Designing a minibinder for a Brassica helical domain protein

The target is a bifunctional inhibitor/plant lipid transfer protein/seed storage helical domain-containing protein from Brassica, or possibly one domain of it.

Target sequence: MAKDIVKPCLRGVPGQMPTLDCCVAIVDADRQAIGTQGRQDLCECYKAAIKSSPYNKIINFPQLCRIPLAVPMSPTIDCKTIR

Starting binder: NNLSGLRPVPEDSPAWRRLVRLARRLARRNGVDPERVARAAELPDAEIDSLPPAQALILRIAARIQRAVERNGYLSERGVDYLLERLEEIERAQ

The predicted pose of the binder on its target:
Amino acid sequence: MAKDIVKPCLRGVPGQMPTLDCCVAIVDADRQAIGTQGRQDLCECYKAAIKSSPYNKIINFPQLCRIPLAVPMSPTIDCKTIR
Amino acid sequence: NNLSGLRPVPEDSPAWRRLVRLARRLARRNGVDPERVARAAELPDAEIDSLPPAQALILRIAARIQRAVERNGYLSERGVDYLLERLEEIERAQ
Repeated sequence: MAKDIVKPCLRGVPGQMPTLDCCVAIVDADRQAIGTQGRQDLCECYKAAIKSSPYNKIINFPQLCRIPLAVPMSPTIDCKTIR
Repeated sequence: NNLSGLRPVPEDSPAWRRLVRLARRLARRNGVDPERVARAAELPDAEIDSLPPAQALILRIAARIQRAVERNGYLSERGVDYLLERLEEIERAQ
């Protein structure tokens, strides 16, 4: 579940643009995180997904998909600070 | 996980119907083969990638819609809105 929330984004090679399925997965995940606990859980899911992604390439996908995230996609953020 | 809003959009919803209607209209206006639209989820990536960018994007959206209809994929309300926004950008460029 954790890394699977953006599973379509975990394939491909460095430099590859996010696919449509990946962008849809990102917007679905961001828009469905409800409440402080939901946003903190999503934050942890992102950290797990980043670790599964070669060279942390998915960190840039929200910008490339033109999706403003409410919950940051960051490998180093302390998710307990997410409100 | 606690993503309680994660559910498919009903096929009879206004947003879903608008998405399908807009995708079909833009496919016609951009010269996309109607048979490709109807079978979009079955098209090989190489065939889609051989088309002009607007046609390719319309077909990939049609494929995503078709997979959701056949229950081979998931499409939430937010996913419908995102796809509508992508189609509306094509429409505005015309």

All structures and binding effects here are computed predictions, untested by experiment.

Round 1. Is the binder replacement Arg60→Ile a gain, a loss or neutral for binding?

Result: A large predicted loss. Arg60, in the binder's fourth helix, only grazes target Leu20, yet with isoleucine there is no reliable bound arrangement. So faint a contact does not explain the loss. The starting design remains the template, the best design so far, on which each round builds.

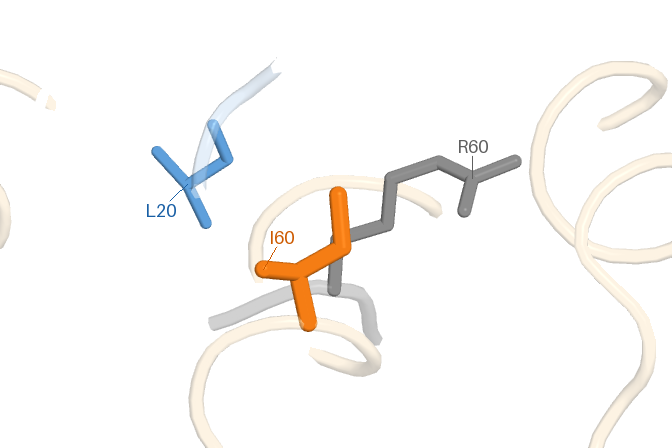
Arg60→Ile beside target Leu20, with the old side chain gray, the new one orange and the target blue. These views use one predicted model apiece and draw its polar contacts as dashes; the text counts only contacts that most of the models share.

Round 2. Would Arg67→Trp + Leu75→Gln + Arg78→Glu hurt the binder's grip?

Result: No, predicted binding holds about steady. Trp67 gives up a salt bridge to target Asp21, while Gln75 skims target Val24 as leucine did. Glu78 rests against target Arg31 but brings its negative charge near target Asp28. Added packing elsewhere, of binder Arg64 and Tyr82 against target Leu20 and Cys65 respectively, may offset these costs. The template is unchanged.

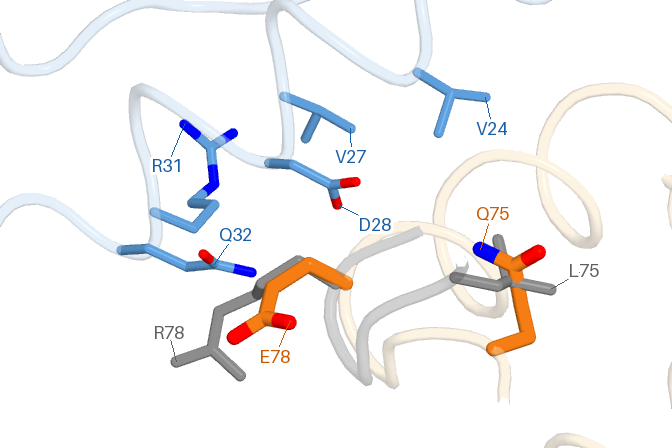
Arg78→Glu and Leu75→Gln with target Val24, Val27, Asp28, Arg31 and Gln32.

Round 3. True or false: Leu6→Gln + Tyr82→Asp + Leu83→Phe would cost some binding?

Result: True, much of the predicted binding is lost, and no convincing complex forms. In the template, loop residue Leu6 touches target Gln32. In the binder's fifth helix, Tyr82 lies against target Cys23 and Ile67, and Leu83 against target Leu20 and Val24. A charged aspartate probably suits this oily patch poorly, though any of the replacements could contribute.

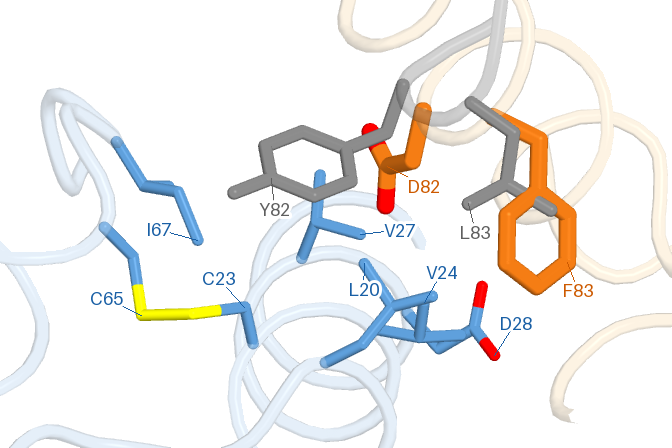
Tyr82→Asp and Leu83→Phe with target residues including Leu20, Cys23, Val24, Cys65 and Ile67.

Round 4. Would you keep Pro10→Arg or drop it?

Result: Either way; predicted binding hardly shifts. Neither side chain makes lasting contact with the target from this spot in the binder's first strand. The template retains proline.

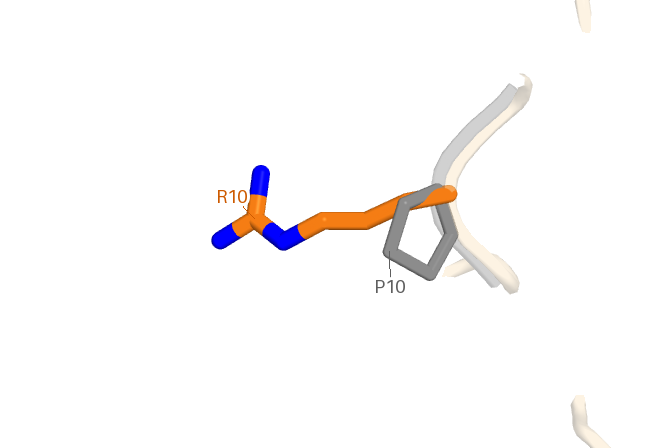
Pro10→Arg, with no target residue near enough to draw.

Round 5. Does Ser76→Thr + Gly79→Ala + Asp81→Glu count as a gain, a loss or neutral?

Result: A predicted gain, and this becomes the template. Thr76, in the binder's second strand, preserves serine's hydrogen bond to target Asp28 and adds packing against it. In the fifth helix, Ala79 brushes target Val24 as well as Val27 and Asp28, while position 81 stays out of contact. Threonine's extra methyl may improve the fit, and alanine and glutamate generally favor helices, but the credit cannot be divided.

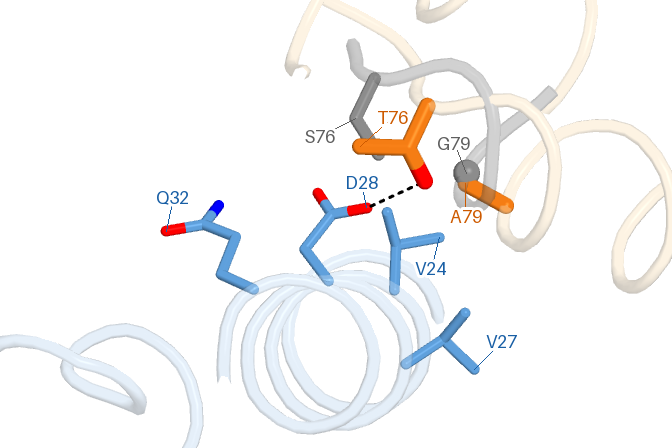
Ser76→Thr and Gly79→Ala with target Val24, Val27, Asp28 and Gln32.

Round 6. Would Asp33→Pro + Arg78→Ser weaken the binder's hold?

Result: No, predicted binding improves greatly, and both replacements enter the template. Binder Arg78 leans on target Val27 and Arg31; serine still meets Arg31 and adds a hydrogen bond to target Asp28. That bond, and the removal of a positive charge beside Arg31, could both help. Binder position 33 is in a loop with no steady target contact, but proline might contribute by stiffening it.

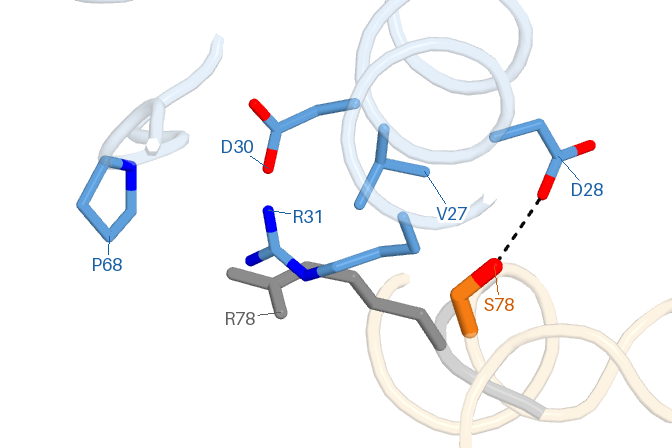
Arg78→Ser with target Val27, Asp28, Asp30, Arg31 and Pro68.

Round 7. True or false: Asn72→Asp would sacrifice some binding?

Result: False; it is predicted to gain binding, and Asp72 joins the template. This fourth-helix position has no steady target contact before or after, so the contacts do not explain the gain.

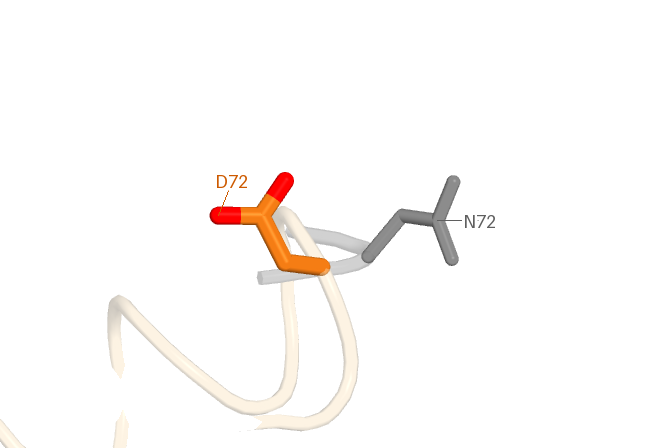
Asn72→Asp, with no target residue close enough to show.

Round 8. Should Arg60→Glu + Arg64→Gln + Ser78→Thr be kept or dropped?

Result: Drop it; predicted binding suffers badly, and the binder cannot be placed with confidence. In the template, fourth-helix Arg64 forms a salt bridge with target Asp21 and rests on target Val24. Removing two arginines and adding an acid may undermine the attraction to Asp21. Thr78 might also disturb serine's close fit, but its effect is not separable.

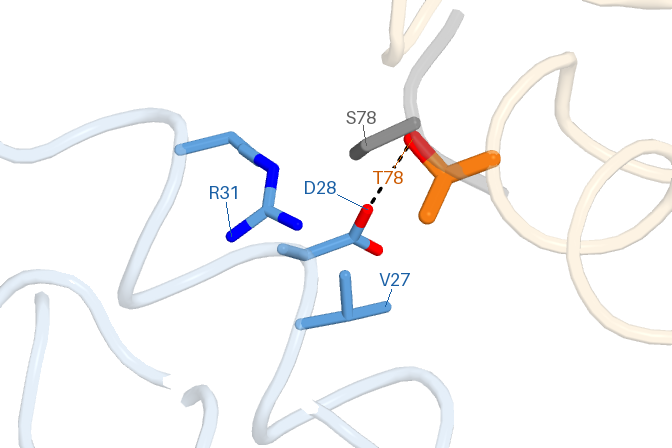
Ser78→Thr with target Val27, Asp28 and Arg31.

Round 9. How would you label Arg86→His: gain, loss or neutral?

Result: A large loss in modeled binding, so the template stands. Binder Arg86, in the fifth helix, lies against target Arg66, which histidine scarcely reaches. Binder Ser78 also loses its packing with target Val27, and new contacts elsewhere do not compensate. Arginine's long side chain seems useful here despite the like charges.

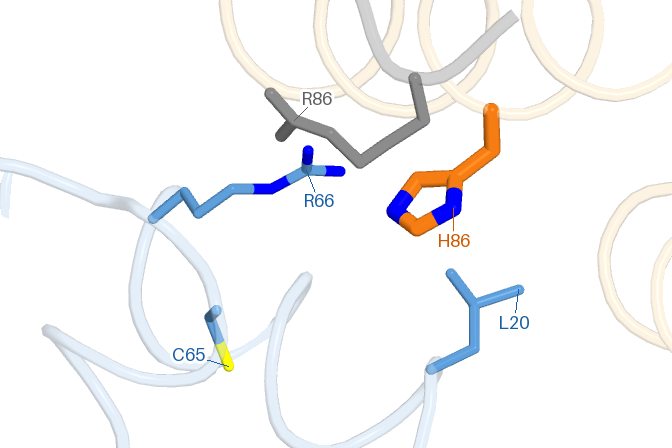
Arg86→His with target Leu20, Cys65 and Arg66.

Round 10. Would Leu83→Gln + Arg86→His loosen the binder's grip?

Result: Yes, predicted binding weakens severely, leaving no dependable complex. His86 is already costly alone. Polar glutamine may add to the damage by replacing the hydrophobic contact between binder Leu83 and target Leu20.

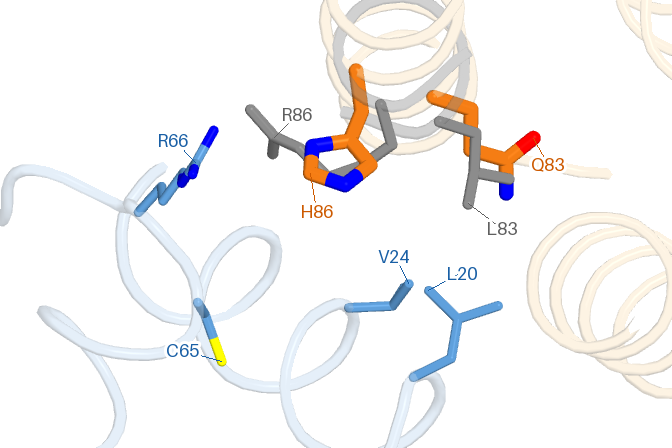
Arg86→His and Leu83→Gln with target Leu20, Val24, Cys65 and Arg66.

Round 11. True or false: Leu3→Tyr + Ala79→Lys would reduce binding?

Result: True, predicted binding falls sharply. Both new side chains actually add contact: Tyr3, in a binder loop, settles against target Gln32, and Lys79 presses on target Val24 and forms a salt bridge with target Asp28. However, binder Thr76 and Ser78 lose their packing with target Asp28 and Val27, respectively. The long lysine may crowd a region that suits small residues.

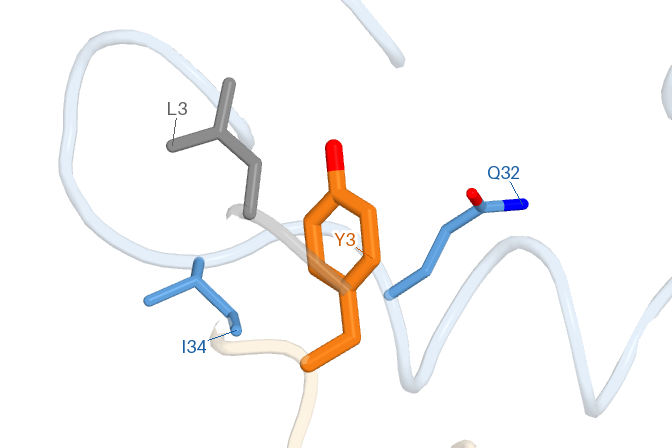
Leu3→Tyr with target Gln32 and Ile34.

Round 12. Would you keep or drop Leu57→Pro + Ser78→Asn?

Result: Drop it; binding is expected to suffer greatly. Asn78 still meets target Arg31 but lacks serine's hydrogen bond to Asp28 and its packing with Val27. Pro57 loses a light touch on target Leu20 and may distort the binder's fourth helix. Either replacement could be responsible.

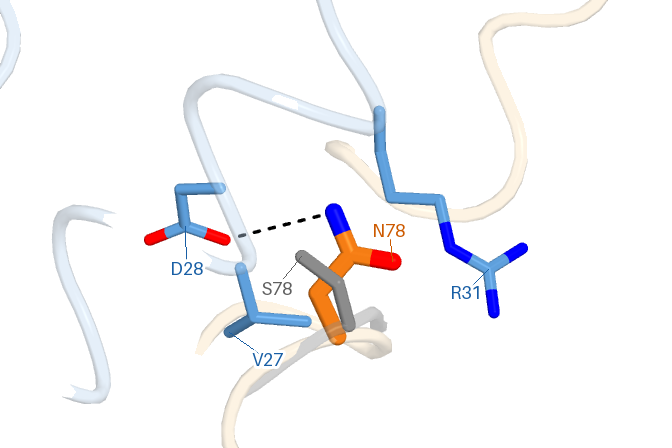
Ser78→Asn with target Val27, Asp28 and Arg31.

Round 13. Is Ser4→Phe + Ile61→Leu a gain, a loss or neutral?

Result: A large predicted loss. Binder loop position 4 loses a glancing contact with target Gln32, and fourth-helix position 61 loses one with target Leu20. Binder Arg64 also comes away from target Val24. These modest changes only partly account for so large a drop.

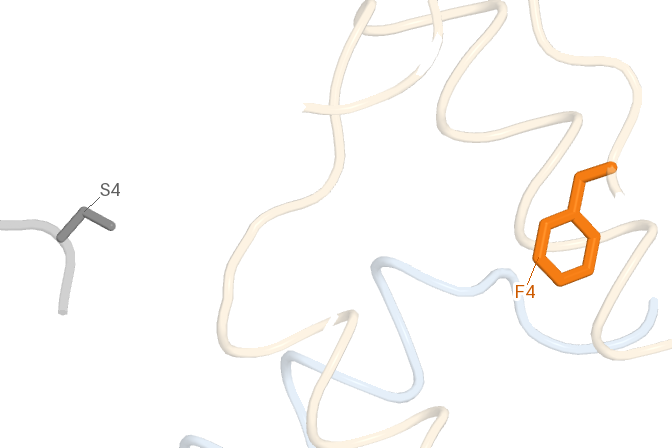
Ser4→Phe, with no target residue within drawing range.

Round 14. Would Tyr82→Lys hurt the binder's hold on the target?

Result: Yes, predicted binding weakens drastically, with no trustworthy bound structure. The template's Tyr82 nestles among target Cys23, Val27, Cys65 and Ile67 and hydrogen-bonds to the Cys65 backbone. A flexible, charged lysine probably cannot stand in for a broad ring on this nonpolar surface.

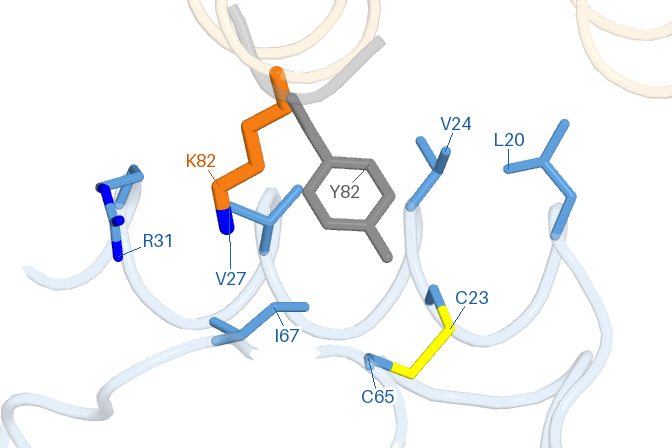
Tyr82→Lys with target residues including Cys23, Val27, Cys65 and Ile67.

Round 15. True or false: Ile61→Gln + Arg64→Tyr + Tyr82→Glu would cost binding?

Result: True, the predicted loss is large, and the binder's placement becomes uncertain. Tyr64 cannot form a salt bridge with target Asp21, and Gln61 is polar where isoleucine grazed target Leu20. Glu82 again swaps the ring for a charge, which fits the other losses at that position, although it is not isolated here.

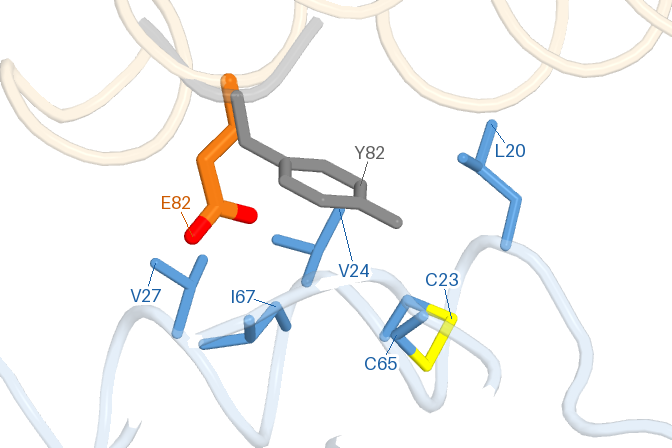
Tyr82→Glu with target Leu20, Cys23, Val24, Val27, Cys65 and Ile67.

Round 16. Is Arg60→Lys + Tyr82→Phe + Arg86→Lys one to keep or to drop?

Result: Drop it; modeled binding is far poorer. Phe82 still covers target Cys23, Val27 and Ile67 and reaches Val24, but has no hydroxyl for the Cys65 backbone. Lys86 hydrogen-bonds to that backbone while giving up the packing with target Arg66, and Lys60 grazes target Leu20 as before. Preserving charge and aromatic character is apparently not enough, though no single replacement can be blamed.

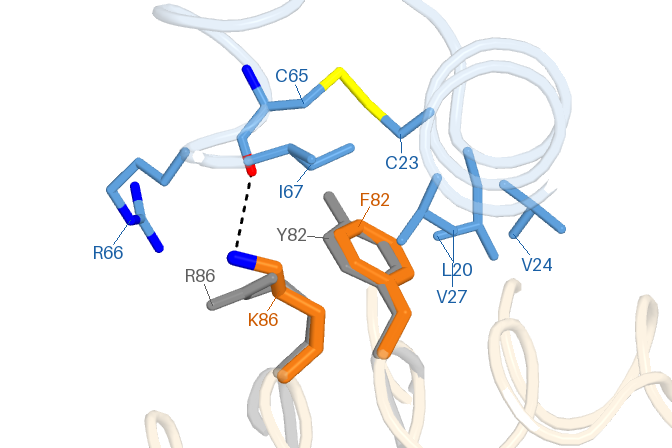
Tyr82→Phe and Arg86→Lys with target residues including Cys23, Val27, Cys65, Arg66 and Ile67.

Round 17. Which label fits Arg64→Gln: gain, loss or neutral?

Result: Loss, and the predicted effect is large. Glutamine hydrogen-bonds to target Asp21, but the salt bridge and the packing against target Val24 disappear. Arginine's charge and reach both seem to matter, and this replacement could account for much of the loss in round 8.

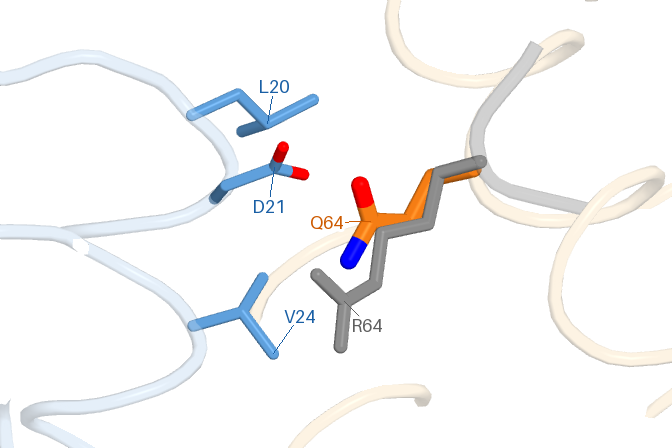
Arg64→Gln with target Leu20, Asp21 and Val24.

Round 18. Would Leu3→Tyr alone hurt the grip?

Result: No, binding is expected to stay about level, and the template keeps leucine. Tyrosine rests on target Gln32 where leucine only skims Gln32 and Ile34, to no clear benefit. This points to Lys79 as the likely cause of the loss in round 11, despite its salt bridge.

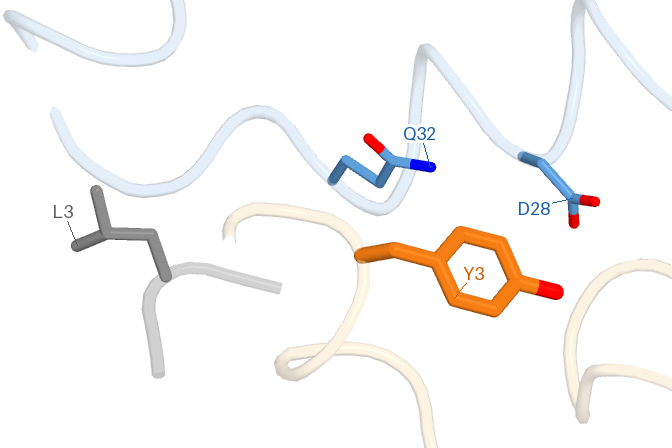
Leu3→Tyr with target Asp28 and Gln32.

Round 19. True or false: Leu83→Ser would give up some binding?

Result: True, predicted binding drops steeply. Serine hardly reaches target Leu20, on which leucine sits. Binder Arg60, Ile61 and Tyr82 close in on Leu20 instead, while Tyr82 loses its packing with target Val27 and binder Ser78 with target Arg31. Leucine's bulk may therefore also hold its neighbors in place.

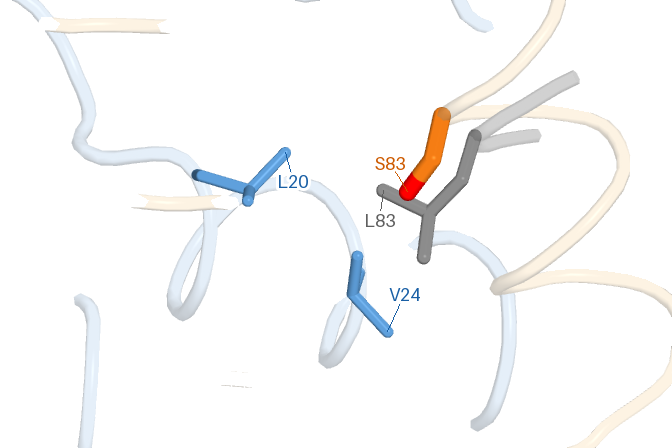
Leu83→Ser with target Leu20 and Val24.

The best design is the template from round 7, carrying Asp33→Pro + Asn72→Asp + Ser76→Thr + Arg78→Ser + Gly79→Ala + Asp81→Glu. It is predicted to bind far better than the start, with a confidently modeled interface.

Final binder: NNLSGLRPVPEDSPAWRRLVRLARRLARRNGVPPERVARAAELPDAEIDSLPPAQALILRIAARIQRAVERDGYLTESAVEYLLERLEEIERAQ

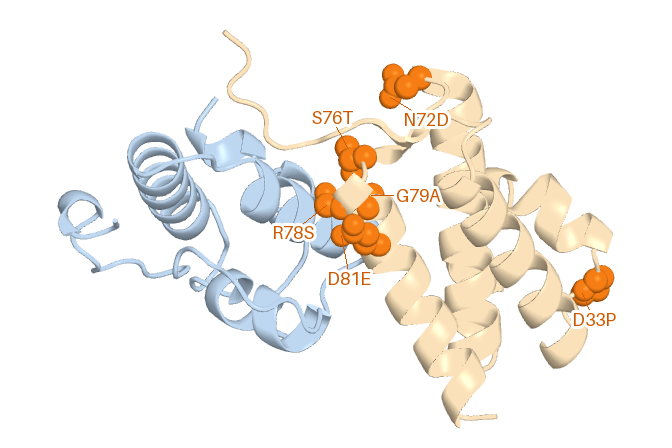
The final complex, with the target pale blue, the binder pale orange and side chains that differ from the start as orange spheres.

What does this target want from a binder? The predictions favor a hydrophobic center, with binder Tyr82 against target Cys23, Val27, Cys65 and Ile67, hydrogen-bonded to the Cys65 backbone, and binder Leu83 on target Leu20. Around it they favor long arginines: binder Arg64 paired with target Asp21, Arg86 alongside target Arg66, and Arg60 for reasons the contacts leave unclear. Near target Asp28 they favor small side chains, with hydroxyls on binder Thr76 and Ser78 and alanine at 79, although these all arrive in combinations. Binder Asp72 is favored without steady contact.

Binder Leu6 adds packing around target Gln32, and binder Arg67 and Glu89 add salt bridges to target Asp21 and Arg66, respectively, but none is tested alone, and Arg67 appears replaceable in one combination. The predictions argue against a charge at binder position 82, a polar residue at 83, a long side chain at 79, and giving up the arginines at 60, 64 or 86.